# Tuning a nanobody against Mediator subunit 31

The target is Mediator of RNA polymerase II transcription subunit 31, from Archosauria: METDDTGNRLRFQLELEFVQCLANPNYLNFLAQRGYFKDKAFVNYLKYLLYWKEPEYAKYLKYPQCLHMLELLQYEHFRKELVNAQCAKFIDEQQILHWQHYSRKRMRLQQALAEQQQQNNTSVK

The starting binder is a nanobody: QVQLVESGGGLVQAGGSLRLSCAASGYTSSIFAMGWFRQAPGKEREGVAAMLLFIGFTLYADSVKGRFTISRDKGKNTVYLQMDSLKPEDTATYYCAARMLIGGKPEYDHWGQGTQVTVSS

Predicted starting complex, target first:
Amino acid sequence: METDDTGNRLRFQLELEFVQCLANPNYLNFLAQRGYFKDKAFVNYLKYLLYWKEPEYAKYLKYPQCLHMLELLQYEHFRKELVNAQCAKFIDEQQILHWQHYSRKRMRLQQALAEQQQQNNTSVK
Amino acid sequence: QVQLVESGGGLVQAGGSLRLSCAASGYTSSIFAMGWFRQAPGKEREGVAAMLLFIGFTLYADSVKGRFTISRDKGKNTVYLQMDSLKPEDTATYYCAARMLIGGKPEYDHWGQGTQVTVSS
């Protein structure tokens, strides 16, 4: 890696900003509707960006979920589905449902611990 | 393999404007980014502006934000640098650079010969 090249620093920032935009489903829908995913050169560029999965690059990512989107973008079926705005809505809903599931799981665990505490107190009496 | 030719440099008074252009020729289908760099005598080369050609995504050095604009012709590998509100400290040799993608891997940067921009008071 050429660390002394000022051109590499500007390129690094440009690619860092762009690869993180891929975490946004509405941006992916925008790119799909403009036909960018039909351009073989652009698809090859997305393959090139997979180097951001390497730990020395991934550590700079503020939105690491962009790597999951980037992996999905390697599949033609996913790229074609992104033209449909409902695909972007579905991706957003999956993220929301994941957070809701985690919250419910923690709440149930807390309830189970509270019931165990109440059961023990009743038994002593 | 790829040739980059800069043009549009010259002498201009402070507060004035110049427009640089960079035309890429040769095996241009693999160019995915182009940018402008500058080097003043006795100083390190610095990045000025860059663009991802496929989508027009841009980045600027803080020192030129609001004064310089990178742009391109549709369907061509030609980029421009519109330089407004020029200052004497913008005096430098300006270089065009391109990044290429071959076989899914990046190549080394390709550089033009440079064009001189001189801003006088």

The site is almost entirely helical. On the target it runs from a largely polar stretch (D4, T6, G7, N8, R11, Q13, E15 and E17, interspersed with L10 and L14) to a more hydrophobic region (F18, C21, Y27, L31, Y36, A41, F42, Y45 and Y48), with D39 in a loop. Residues are numbered sequentially along each chain, without an antibody numbering scheme.

All structures here are computed, and each mutation's effect is inferred from how a model rates the interface, not from measurement. Each trial mutates the best design so far, called the parent.

## I55D

The starting nanobody has no reliable placement on the target, so its CDR2 residue I55 has no known partners. What happens when this isoleucine becomes a negatively charged aspartate?

Computed binding goes down, and the starting design remains the parent. The mutant cannot be placed reliably either, so there are no contacts to explain the drop.

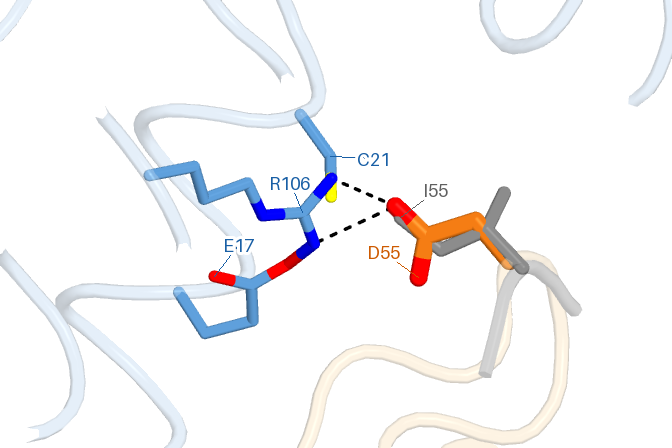
I55D near target E17, C21 and R106, with the old binder laid onto the new pose, the old side chain gray, the new one orange and target residues blue. Dashes in these pictures mark polar contacts in a single prediction; only those that persist from model to model count as bonds in the text.

## I55V

Valine keeps the branched, nonpolar character of the binder's I55 but is one carbon smaller. With no established contacts to go on, would you expect that to matter?

The predicted effect is positive, and I55V joins the parent. A well-defined pose appears, with V55 nestled against target F18, L31, Y36 and F42. This hydrophobic pocket probably suits a compact nonpolar side chain, with too little room for isoleucine and little to offer aspartate.

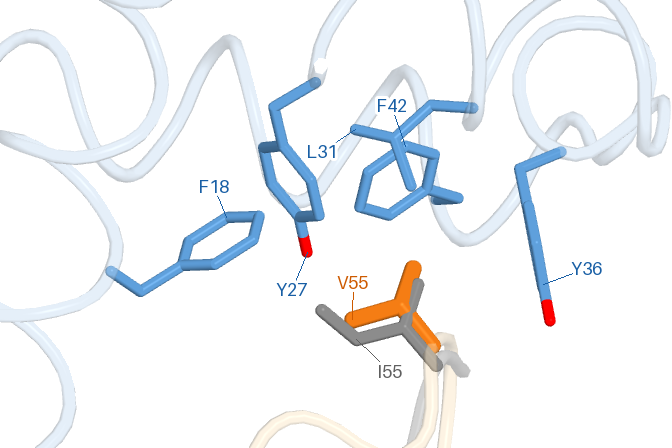
I55V with target F18, Y27, L31, Y36 and F42.

## F54S/D109T

The binder's F54, in CDR2, rests against target A41, F42 and Y45, while D109, in CDR3, makes no consistent contact. How does the design fare with a small hydroxyl-bearing residue at each position?

Computed binding goes down sharply, and the pair is dropped. The pose becomes uncertain. Losing the ring at 54 is the natural suspect, but this trial alone cannot separate the two mutations.

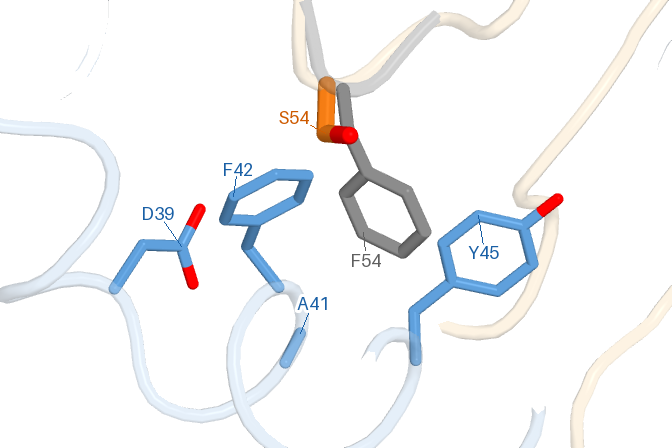
F54S with target D39, A41, F42 and Y45.

## A33P/F54I

In the binder's CDR1, A33 has no regular partner on the target. What follows if it becomes a rigid proline while F54, which lies against target A41, F42 and Y45, becomes isoleucine?

The predicted effect is negative, so the parent stands. Again no dependable pose emerges. Proline may distort CDR1, or isoleucine may fit poorly where the ring sat, and either could contribute.

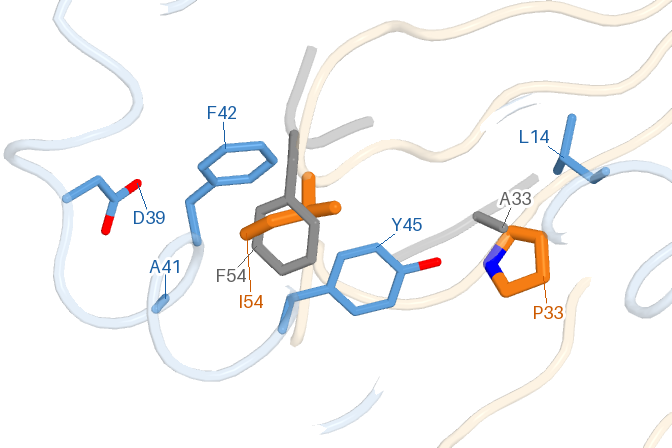
A33P/F54I with target L14, D39, A41, F42 and Y45.

## L52M

The binder's L52, in CDR2, touches target L14, F18 and Y45. Methionine is also hydrophobic and about the same size, but unbranched. Are the two interchangeable here?

The swap has a large negative predicted effect and is discarded. With the pose no longer clear, the cause is uncertain. Leucine's branched shape may brace these target residues better than a flexible methionine can.

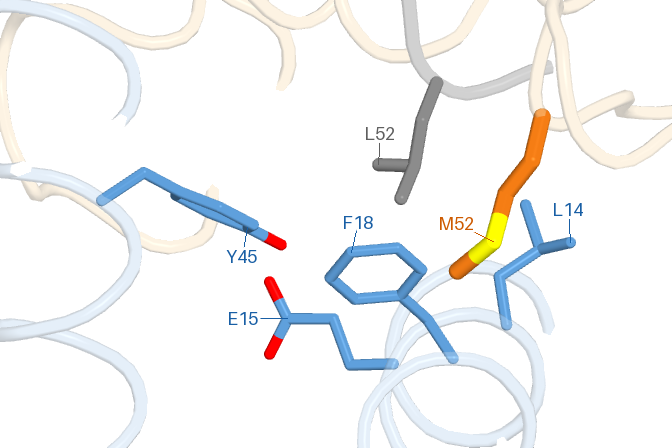
L52M with target L14, E15, F18 and Y45.

## F54S

Here serine replaces the binder's F54 while D109 stays in place. What does this change, on its own, do at the patch formed by target A41, F42 and Y45?

Computed binding goes down steeply, and the parent keeps F54. The model can no longer settle on a pose, so F54S is enough to cause a loss like that of F54S/D109T. A small polar side chain presumably leaves this hydrophobic patch uncovered.

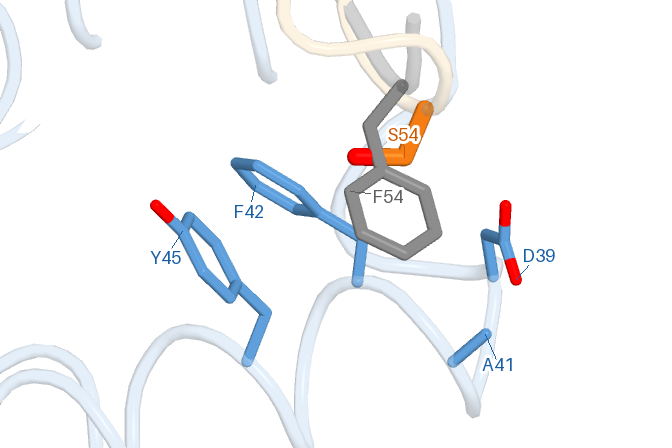
F54S with target D39, A41, F42 and Y45.

## F54I

Isoleucine is tried at binder position 54, this time with A33 unchanged. Can an aliphatic side chain take over the ring's contacts with target A41, F42 and Y45?

The predicted effect is strongly negative, and the mutation is set aside. No trustworthy pose remains, which suggests that hydrophobicity alone is not enough. The drop is larger than with A33P/F54I, so proline may have softened it, though no contacts show how.

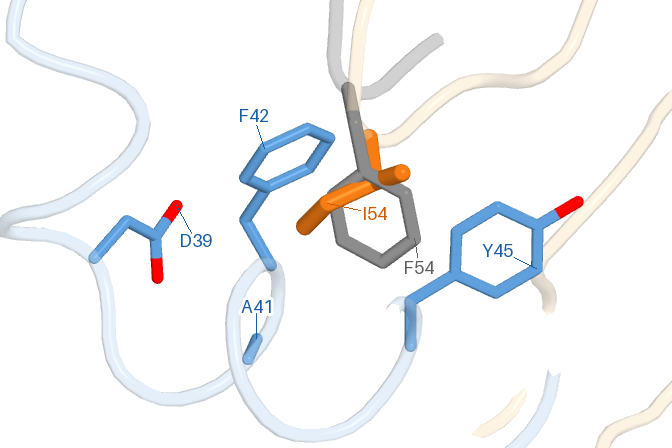
F54I with target D39, A41, F42 and Y45.

## F57L

The binder's F57, another CDR2 aromatic, lies across target L14, E17, F18 and C21. What is the result of putting leucine there?

Computed binding goes down by a wide margin, so F57 stays. The mutant lacks a convincing pose. A broad, flat ring can probably span successive turns of this helix in a way that the smaller leucine cannot.

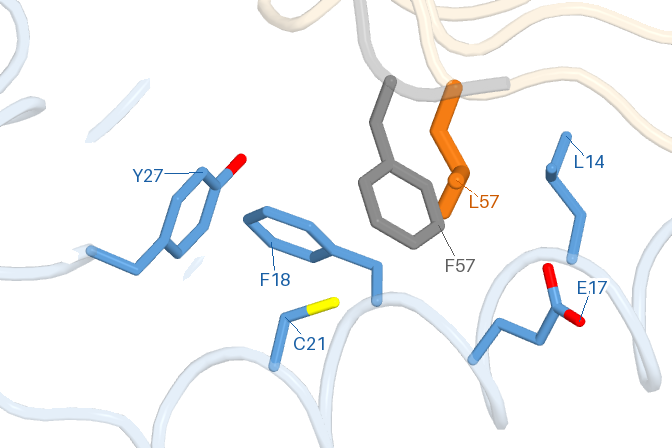
F57L with target L14, E17, F18, C21 and Y27.

## A33L

The binder's A33 has only a methyl group and makes no lasting contact with the target. What does the larger leucine do in its place?

The predicted effect is strongly positive, and the parent now carries A33L as well as I55V. L33 reaches target R11 and L14, while the binder's L52 gives up its own contact with L14. Leucine likely fills a space that alanine left open, meeting both the target leucine and the nonpolar stem of the arginine.

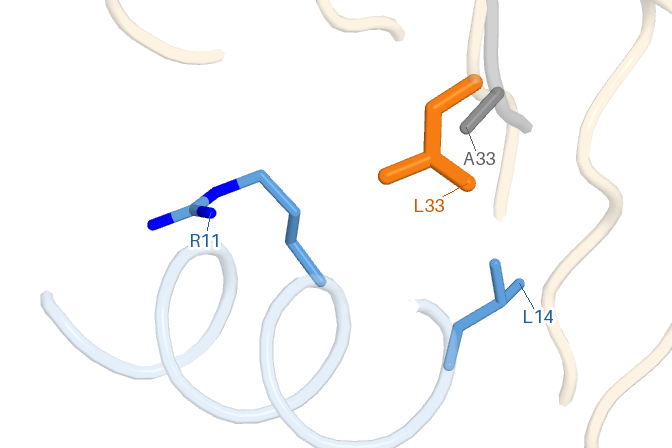
A33L with target R11 and L14.

## F54L

In the new parent, the binder's F54 still sits against target A41, F42 and Y45. How does leucine, which branches farther from the backbone than isoleucine, perform there?

Computed binding goes down heavily, and the parent is unchanged. This time a pose survives: L54 touches target A41 and F42 but misses Y45, and binder L52 regains target L14. The ring seems to be needed to cover the whole patch.

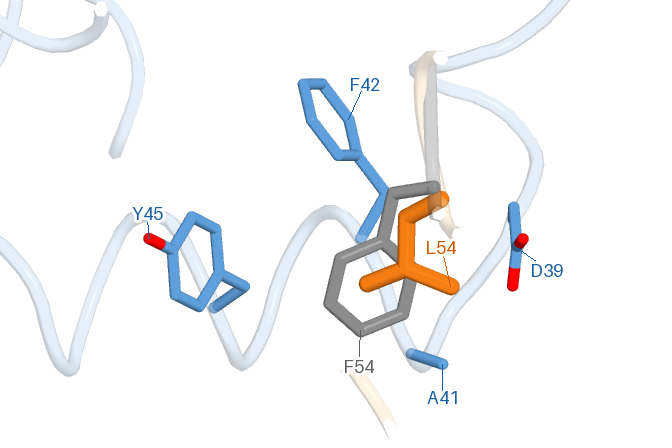
F54L with target D39, A41, F42 and Y45.

## F32R

The binder's F32, in CDR1, leans on target Y45. Arginine can also lie against an aromatic ring, and it brings a positive charge. Which way does the prediction move?

The effect is large and negative, so F32R is not kept. R32 still touches target Y45, so the contacts alone do not account for the loss. The charge may be costly to bury, or unwelcome near target R11.

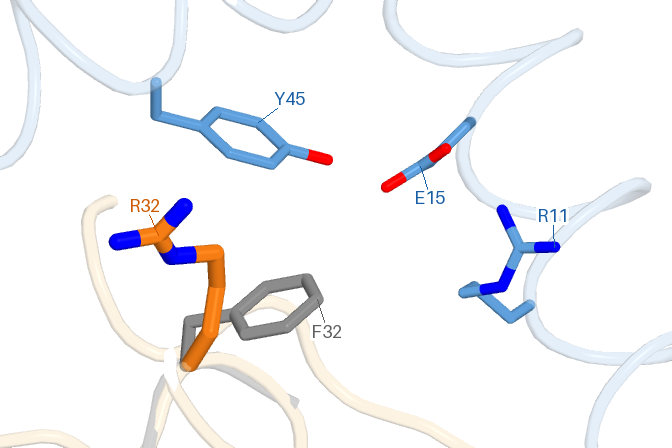
F32R with target R11, E15 and Y45.

## K105R/D109S

In the binder's CDR3, K105 has no stable contact, and D109 now just grazes target D4, G7 and N8. What comes of exchanging one positive residue for another while removing a negative charge?

Computed binding goes up, and both mutations pass into the parent. S109 makes a backbone hydrogen bond to target D4, while R105 still has no steady partner. Binder P106 also comes to rest on target R11, and binder R99 stops packing against it. Removing an acid beside D4 may let the loop approach more closely, but neither mutation is tested alone, so the credit stays with the pair.

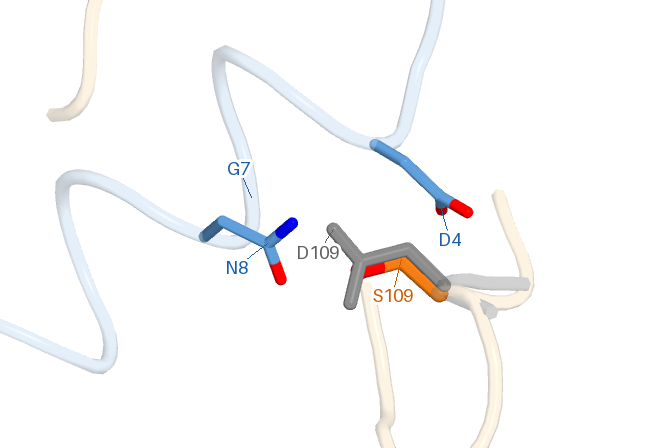
D109S with target D4, G7 and N8.

## F32I/L33M

The binder's F32 contacts target Y45, and its neighbor L33 contacts target R11 and L14. Both replacements keep CDR1 hydrophobic. How does the reshaped loop compare?

The predicted effect is negative, and the parent retains F32 and L33. I32 still meets target Y45, while M33 touches R11 and E15 but no longer L14. Elsewhere, binder R45 forms a salt bridge with target E2 and binder R99 returns to packing on R11, but S109 loses its hydrogen bond to D4. The new contacts apparently fail to make up for what is lost, though the blame cannot be assigned to either mutation.

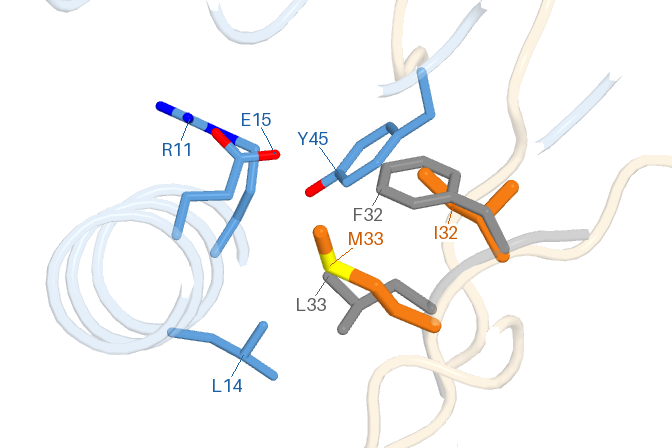
F32I/L33M with target R11, L14, E15 and Y45.

## V55R/L101W

The binder's V55 occupies the pocket lined by target F18, L31, Y36 and F42, and L101, in CDR3, touches target Y45. What happens with a long, charged residue at 55 and a large aromatic at 101?

Computed binding goes down drastically, and neither mutation is carried forward. The nanobody adopts a different pose, in which R55 forms a salt bridge with target D92 and W101 lies against target L67 and E71. A pocket that prefers valine to isoleucine is unlikely to accept arginine, although the bulk of tryptophan may also contribute to the move.

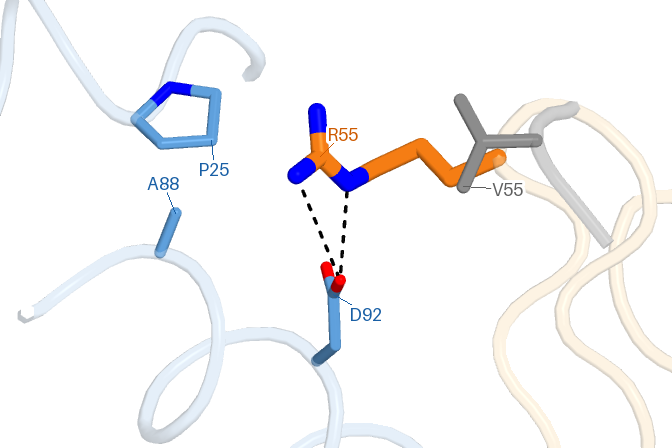
V55R near target P25, A88 and D92, with the old binder laid onto the new pose.

## F54I with L33, R105 and S109

The parent has gained A33L and K105R/D109S since F54I was tried, and its F54 still covers target A41, F42 and Y45. How does isoleucine fare in this setting?

Once more the predicted effect is strongly negative, and F54 is retained. A pose holds this time, with I54 touching target F42 and Y45 but not A41. Binder V55 gains a backbone hydrogen bond to target Y36 and loses contact with L31. Like leucine, isoleucine appears to cover only part of the patch, and it may also shift its neighbor in the pocket.

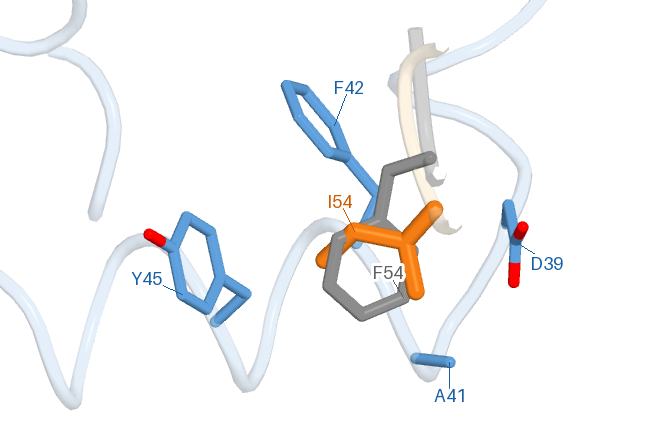
F54I with target D39, A41, F42 and Y45.

## The best design and what the target favors

The best design carries A33L/I55V/K105R/D109S. It has a confidently modelled interface, and its computed binding is far above that of the start.

Its sequence is: QVQLVESGGGLVQAGGSLRLSCAASGYTSSIFLMGWFRQAPGKEREGVAAMLLFVGFTLYADSVKGRFTISRDKGKNTVYLQMDSLKPEDTATYYCAARMLIGGRPEYSHWGQGTQVTVSS

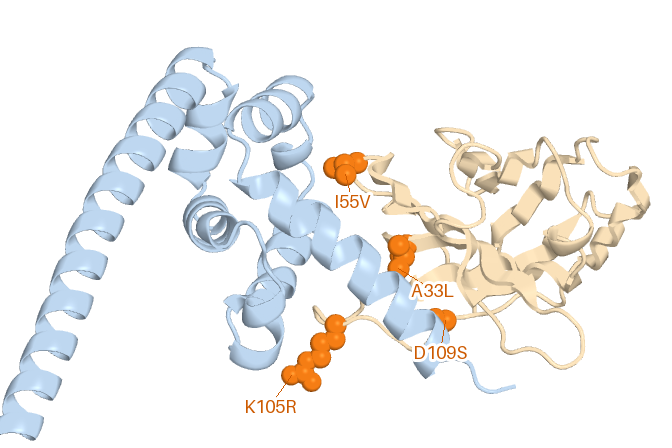
The whole final complex, with the target pale blue, the binder pale orange and the side chains that differ from the start as orange spheres.

The predictions favor a closely fitted hydrophobic CDR2. The binder does best with a compact valine at 55 for the target's F18, L31, Y36 and F42 pocket, and with leucine at 52 against F18 and Y45. It also needs phenylalanine at 54 to cover target A41, F42 and Y45, and at 57 to span L14, E17, F18 and C21.

In CDR1, the predictions prefer leucine at 33, reaching target R11 and L14, and phenylalanine at 32, on Y45. In CDR3, they favor R105 and S109 together, with the neutral serine beside target D4.

Other binder residues complete the modelled interface without being tested individually. Framework F37 and CDR2 residues A50 and L59 cover the target's first helix between T6 and L14. L101 touches target Y45, P106 meets R11 and Y48, and Y108 rests on D4. R99 hydrogen-bonds to target N8, although it sits near the like charge of R11.

The predictions argue against placing charge at binder positions 32 and 55, giving up the rings at 54 and 57, and assuming that similar hydrophobic residues are interchangeable. On this target, side-chain shape appears to matter as much as nonpolar character.